Designing a minibinder against a cofilin-like protein

The target is non-muscle cofilin 1-like, from Syngnathinae.

Target sequence: MASGVKVDDVVKELYETMKLEKNEKERIRLMVFGICDDLIKVKQIFRQKDLNEMKVDAFKLYKDQMMTGCCCYLLYDCHFEKAEQGGQEDLIFTMWAHDDAPLKMKMVYASSKNTLKDIFKGIKHAYEFHDCADCSCEADLAEKLGKTVMSVEGHSCKHT

Starting binder sequence: GIKLEDLKSLLPKEFADVISEKDFEELKNSEVEYSKYDEEKDINTFAAREGDDIEIYIFKNNLLVIEVTINLKENTITVEKQ

Modelled complex:
């Protein structure tokens, strides 16, 4: 059964902005999505300038959204380095559905995941996490990104 | 009563192990909720006890593919493939 949940019209425009923005301070580094009234909406947008003002790195902010008892979707502009290829910037789509979240909420997010993901043409990384241990540190994410990944957001991973 | 083996016999082999014996027995005995994600197969299983019924929803690749209703009073299992 596919859900009847739709995607807010602005999401596609914001995705294109996220891919194409050339001004580093204005680049979107994280978008947080939620479902409200059968509509997937952008709940928060964090740009590089916001991260600079908050004095936090993007991975920390991405991880902080994975709260106990809730569900969300995340689109994360992840900056990482590979041993032979150097720095890369890939967009990571994530469904967070915490194990202790209400069952019906988890079902709605699970059944709506592809509707949102399909807006993100060209996405290379899509993950589903349910517990903090699924992605507890940069090294855990590096392992999912690829065996040759040596750092995420400037933090050495040592697992490649 | 209904045994997990009875349910397994009605499911495609791919989905035969979506719920453990321990979790199935817990659903039979109390008003609990259950969920599990199998990352390798991209299978989500959701189950809940509601009154005399156990409802199980099996998702493959984020699409609902099987719905199970077990009535513990009438000892019936209904499997609906989507």
């Amino acid at each position: 059964m596919a859900s009847g949940v739709k995607v807010d019209d602005v999401v596609k425009e914001l995705y294109e902005t996220m891919k194409l923005e050339k001004n580093e301070k204005e680049r979107i580094r994280l978008m947080v999505f939620g479902i409200c009234d059968d509509l997937i909406k952008v709940k928060q947008i964090f740009r590089q300038k916001d991260l600079n003002e908050m004095k936090v790195d993007a991975f920390k902010l991405y991880k902080d959204q994975m709260m106990t008892g809730c569900c969300c979707y995340l689109l994360y502009d992840c900056h990482f380095e590979k041993a032979e290829q150097g720095g890369q910037e890939d967009l990571i789509f994530t469904m967070w559905a915490h194990d202790d979240a209400p069952l019906k909420m988890k079902m709605v997010y699970a059944s709506s995941k592809n509707t949102l993901k399909d807006i993100f043409k060209g996405i290379k990384h899509a993950y589903e996490f349910h517990d903090c241990a699924d992605c507890s540190c940069e090294a855990d994410l590096a392992e999912k990104l690829g065996k040759t990944v040596m750092s995420v957001e400037g933090h050495s991973c040592k697992h490649t | 009563g209904i045994k997990l083996e009875d349910l397994k016999s009605l499911l495609p082999k791919e989905f035969a192990d979506v719920i453990s014996e321990k979790d199935f027995e817990e659903l039979k005995n109390s008003e609990v909720e259950y969920s599990k994600y199998d990352e390798e197969k991209d299978i989500n299983t959701f189950a809940a006890r509601e009154g005399d019924d156990i409802e199980i929803y099996i998702f493959k690749n984020n699409l609902l593919v099987i719905e199970v209703t077990i009535n513990l009073k009438e000892n019936t299992i209904t499997v609906e493939k989507q």

All structures and binding effects here are computed, and none has been measured.

Trial 1. True or false: A47V/A48V/Y57I changes the starting design's predicted binding very little.

Result: False; predicted binding deteriorates sharply, and no reliable complex is modelled. Binder Y57, on strand 3, had rested against target M107, while both strand 2 alanines grazed target L103. Isoleucine may cover the methionine less well than a ring, but the valines could also be responsible. The starting design remains the current lead.

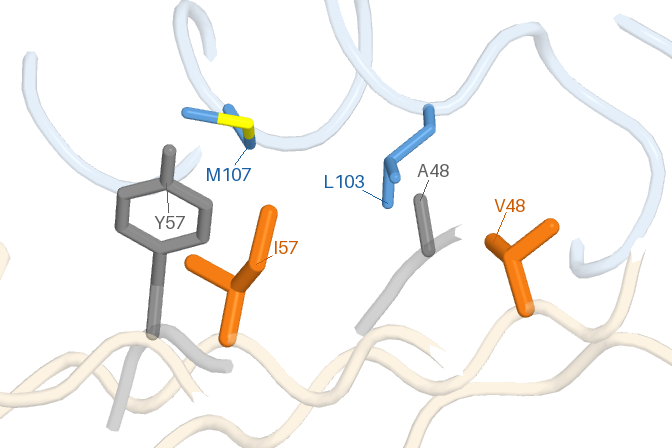
Y57I and A48V near target L103 and M107, with old side chains gray, new ones orange and target residues blue. In every panel, a dashed line is a polar contact in that particular model; only those that persist from model to model count as bonds in the text.

Trial 2. How does predicted affinity change with A48E/N62S/L64Q?

Result: It rises, and this variant becomes the current lead. Where alanine hardly reached, binder E48 lies against target L103 and forms a salt bridge with K104, a plausible source of the gain. Loop residue S62 hydrogen-bonds to target K113, replacing asparagine's packing there and its bond to the A110 backbone. On strand 4, Q64 keeps the backbone bond to target M1 but loses leucine's packing.

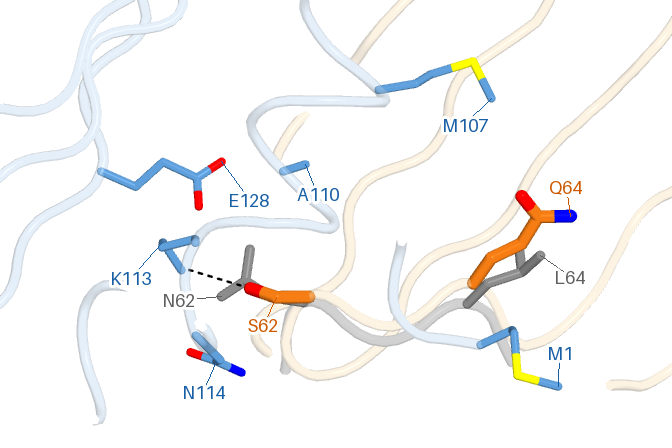
N62S and L64Q with target M1, A110 and K113.

Trial 3. What is the predicted binding consequence of E31D/N44H/Q64P?

Result: Enhanced binding, so all three are carried forward. On strand 2, binder H44 preserves asparagine's hydrogen bond to target E128, and its ring adds packing against E128 and A110. An unfavorable approach between binder D42 and target E128, both acidic, also disappears. These changes may outweigh the lost bonds from P64 to target M1 and from S62 to target K113. Loop position 31 makes no lasting contact either way.

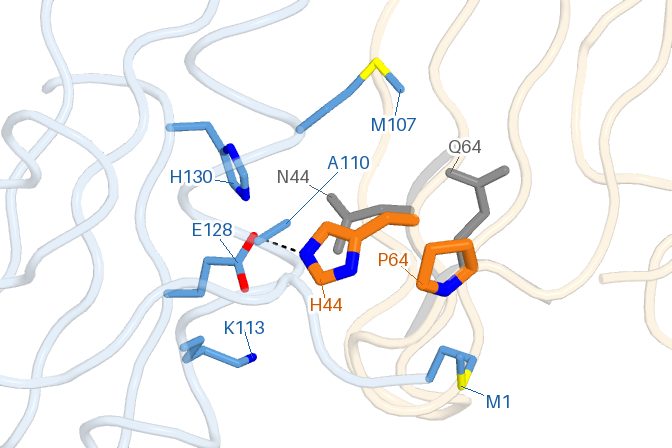
N44H and Q64P with target M1, A110 and E128.

Trial 4. Is E33S/F46Y/N61D a good or bad idea for binding?

Result: Bad idea; predicted binding drops, and the current lead stays. Binder E33, on strand 1, had packed against target L103 and hydrogen-bonded to its backbone; the shorter serine does neither well. F46, on strand 2, had touched target L103, K106, M107 and A110, and tyrosine loses A110. Loop residue D61 gives up the backbone bond to target N114. Any of these losses could contribute.

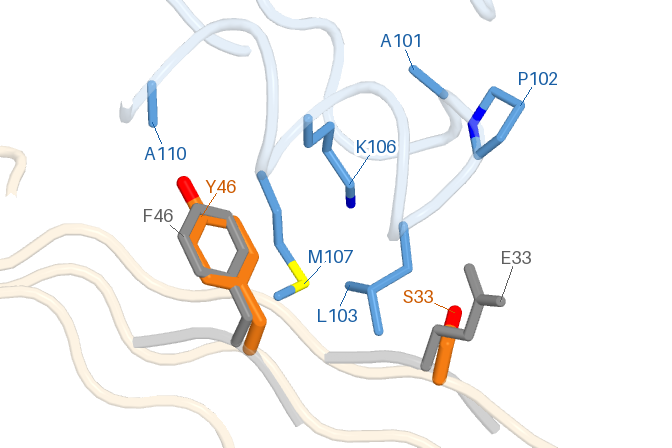
F46Y and E33S beside target L103, K106, M107 and A110.

Trial 5. Would you expect Y37F/F46H/L63I to destabilise the complex?

Result: Yes, severely; the prediction finds no dependable binding arrangement, and the variant is dropped. Binder Y37, on strand 1, had leaned on target E128 and H130, polar neighbors that may suit its hydroxyl. Histidine at 46 brings a smaller, polar ring to a largely greasy patch. Binder L63 had only brushed target M1 and A2.

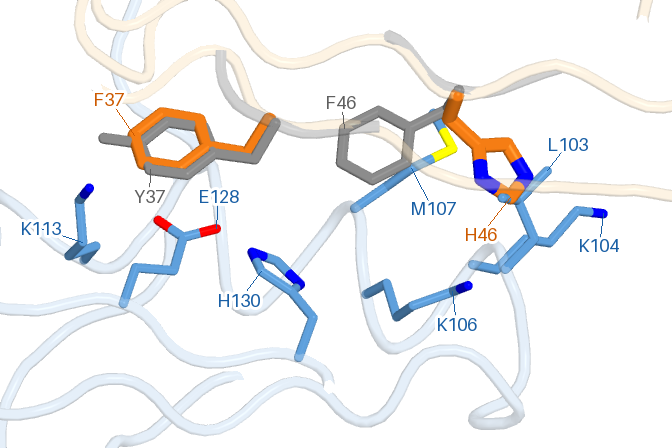
Y37F and F46H overlaid on the current lead's pose, near target L103, M107, E128 and H130.

Trial 6. True or false: E33A/Y37I/N61D leaves predicted binding much like the current lead's.

Result: False; it deteriorates greatly, with no credible docking, so the lead is kept. Alanine cannot supply binder E33's hydrogen bond to target L103, and isoleucine lacks the flat ring that lay against target E128 and H130. D61 also puts a charge in the loop facing target N114.

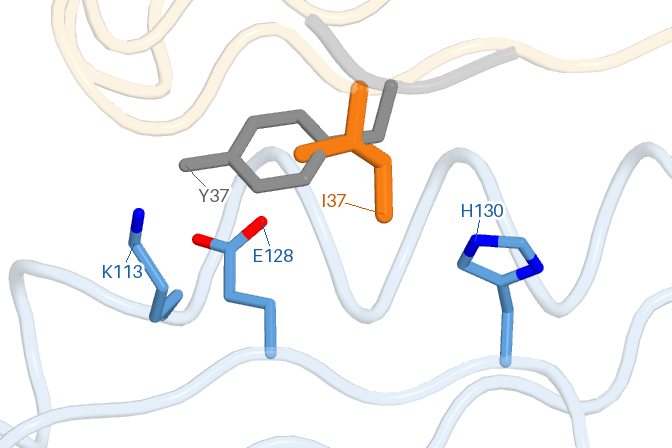
Y37I near target K113, E128 and H130.

Trial 7. What happens to predicted affinity with Y34E/Y37F/E48Q?

Result: It falls steeply, and nothing is retained. Binder F37 still meets target E128 but loses H130. Elsewhere, binder H44 stops packing against target E128, and binder F59 against target A110. Q48 still lies on target L103, though without a charge to complement nearby K104. Position 34 only skims L103 before and after, so any effect there is probably indirect.

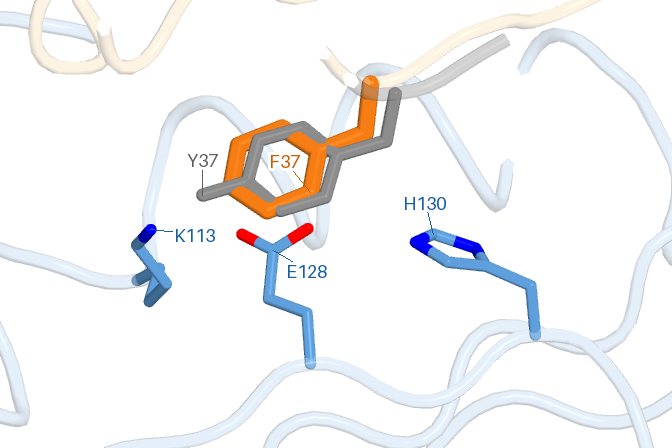
Y37F beside target K113, E128 and H130.

Trial 8. How would you summarise the predicted effect of E33W/E48W/Y57I?

Result: Greatly reduced binding, with no trustworthy model of the complex; the current lead stands. Both binder glutamates had flanked target L103. Two bulky tryptophans may crowd that site, and Y57I again removes the ring resting on target M107.

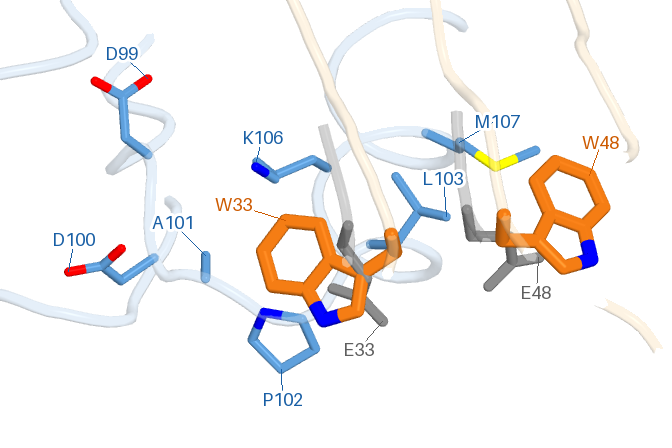
E33W and E48W around target P102, L103 and K106.

Trial 9. Good idea or bad idea for binding: E33R/F46H/F59W?

Result: Bad idea; predicted binding plunges, no convincing complex emerges, and the variant is discarded. Binder F59, on strand 3, had covered target M107, A110 and S111, where tryptophan may be too large. R33 reverses a charge facing a lysine-rich helix, while H46 makes the central contact more polar.

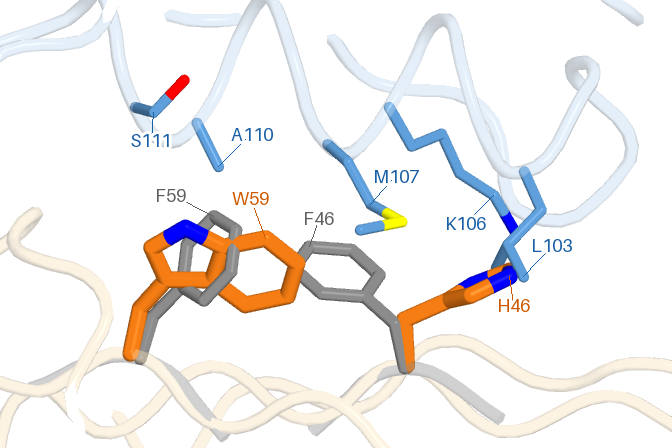
F46H and F59W superimposed on the current lead's pose, with target L103, M107, A110 and S111.

Trial 10. Is S35G/E39L/F46Y likely to destabilise the complex?

Result: Yes, greatly; the model cannot place the binder with confidence, and the lead is unchanged. Glycine removes the hydroxyl through which binder S35 bonded to target K106 and may loosen strand 1. Leucine removes a loop charge only lightly touching target K144, and Y46 adds a hydroxyl to the central packing site.

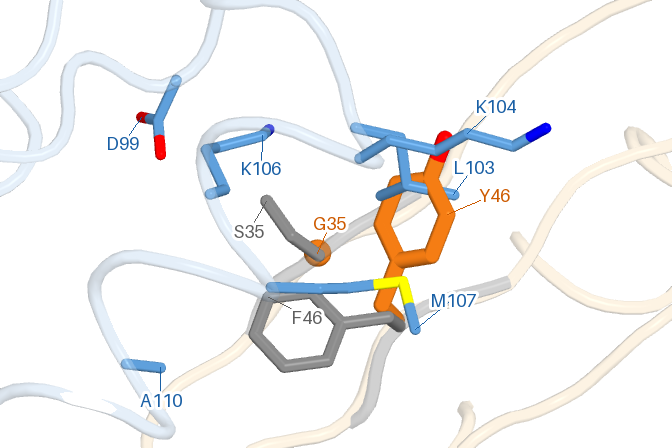
F46Y and S35G laid onto the current lead's pose, near target L103, K106 and M107.

Trial 11. True or false: E33L/E48P/Y57L has little effect on predicted binding.

Result: False; it deteriorates badly, leaving no reliable bound structure, and is set aside. Leucine at binder position 33 could pack against target L103 but cannot hydrogen-bond through its side chain. Proline at 48 may distort strand 2, and L57 removes the aromatic contact with target M107.

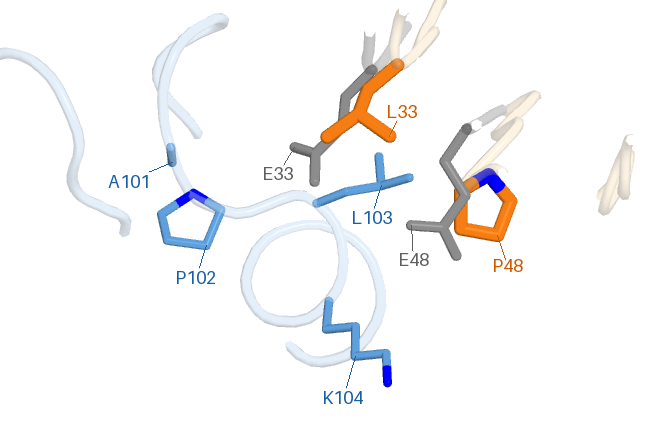
E33L and E48P near target P102, L103 and K104.

Trial 12. How does predicted affinity respond to H44N/S62N/L63R?

Result: It falls sharply, so the current lead holds. Binder N44 keeps the hydrogen bond to target E128 but loses the ring's packing, and the like-charge approach of binder D42 to E128 returns. This mirrors trial 3, supporting histidine without isolating it. Binder N62 actually adds contacts with target A110 and K113, while R63 shifts from grazing target M1 and A2 to grazing N114.

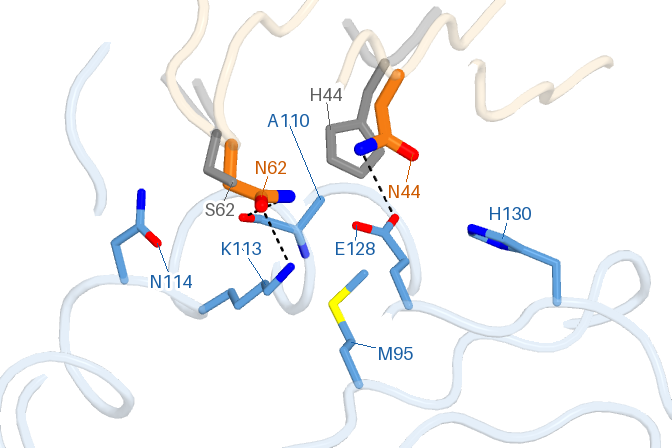
S62N and H44N with target A110, K113 and E128.

Trial 13. What does E33K/Y37W/A47V mean for predicted binding?

Result: Much reduced binding; the variant is not kept. Binder K33 loses hold of target L103, perhaps repelled by the neighboring lysines. W37 reaches target E128 but not H130, so a larger ring does not reproduce tyrosine's fit. Binder N61 also loses its bond to target N114. V47, like alanine, scarcely meets target L103.

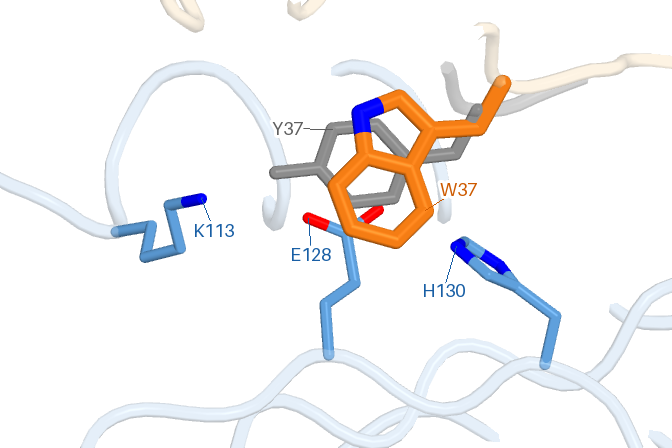
Y37W beside target K113, E128 and H130.

Trial 14. Would F46L/A47W/L63Y be a good or bad idea for binding?

Result: Bad idea; predicted binding drops heavily, without a believable complex, and the lead stays. Binder L46 is still hydrophobic but may not span target L103 to A110 as phenylalanine did. Positions 47 and 63 had been marginal contacts, and large rings there could disturb the binder's own fold.

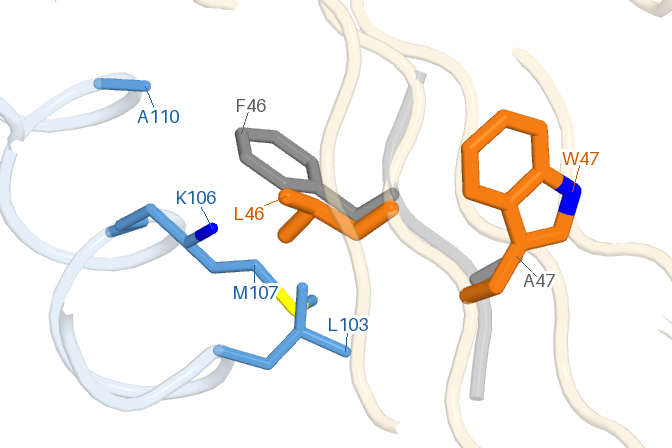
F46L and A47W overlaid on the current lead's pose, with target L103, K106, M107 and A110.

Trial 15. Would you expect E48Y/F59Q/Q82N to destabilise the complex?

Result: Yes, it is likely destabilised, and the substitutions are left behind. Binder Q59 trades packing on target M107 and A110 for hydrogen bonds to the backbone of M107 and S111. Binder S62 and P64 gain contacts around target S111, but binder E33 loses its bond to target L103. Y48 still packs against L103, and position 82 stays clear of the target. The new polar contacts apparently cannot repay the losses.

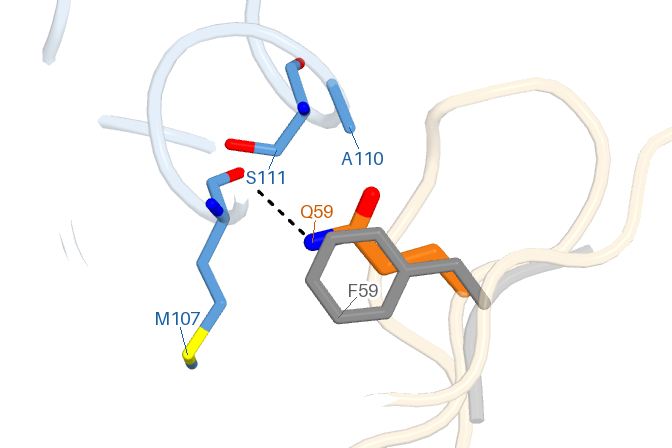
F59Q against target M107, A110 and S111.

Trial 16. True or false: S35A/E39F/F46Y barely alters predicted binding.

Result: False; it deteriorates markedly, no dependable complex is found, and the current lead remains. Alanine suits a strand better than glycine but still cannot bond to target K106. Binder F39 puts a greasy ring near charged target K144. Y46 recurs as well, so serine's own contribution stays uncertain.

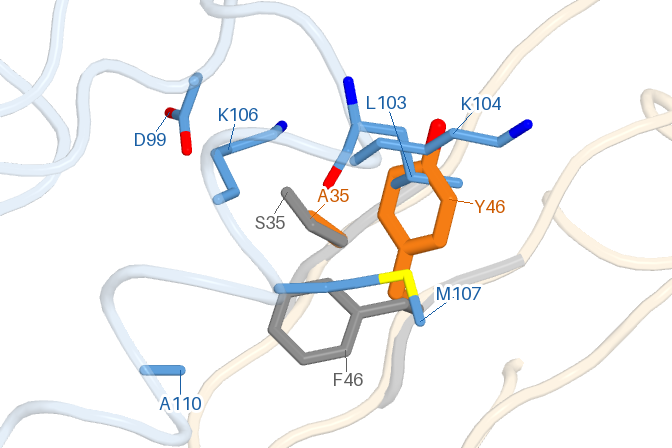
F46Y and S35A superimposed on the current lead's pose, near target L103, K106 and M107.

Trial 17. What change in predicted affinity follows from N61H/S62G/L63A?

Result: It holds about steady, and the current lead is retained. Binder H61 keeps the bond to target N114, which uses the binder's backbone. G62 loses serine's bond to the backbone of target A110, and A63 loses its faint contact with target M1 and A2. This stretch appears tolerant.

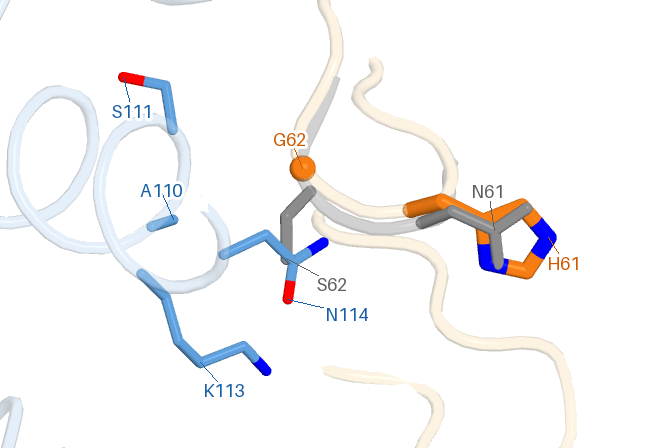
S62G and N61H near target A110, S111, K113 and N114.

The best design overall comes from trial 3 and carries E31D/N44H/A48E/N62S/L64P. It is predicted to bind far better than the start, with a confidently modelled interface that includes a salt bridge from binder D42 to target K113.

Final binder sequence: GIKLEDLKSLLPKEFADVISEKDFEELKNSDVEYSKYDEEKDIHTFAEREGDDIEIYIFKNSLPVIEVTINLKENTITVEKQ

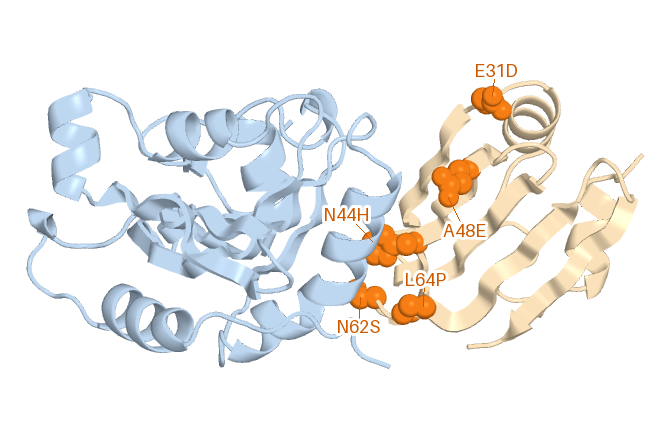
The final complex, with the target pale blue, the binder pale orange and side chains that differ from the start as orange spheres.

Because substitutions came in groups, each position's preference is an inference. The predictions favor aromatic binder residues F46, Y57 and F59 over the target helix from L103 to S111, centered on M107. Around them, they favor glutamates at binder positions 33 and 48 against target L103, a small hydroxyl at 35 for target K106, tyrosine at 37 for target E128 and H130, and histidine at 44 to both pack against and bond to E128. Binder positions 61 to 64 look more forgiving, although variants with D61 or R63 fare worse. The predictions argue against resizing the central rings or making them more polar, placing positive charge at 33, losing the hydroxyls at 35 and 37, and adding bulk at 47.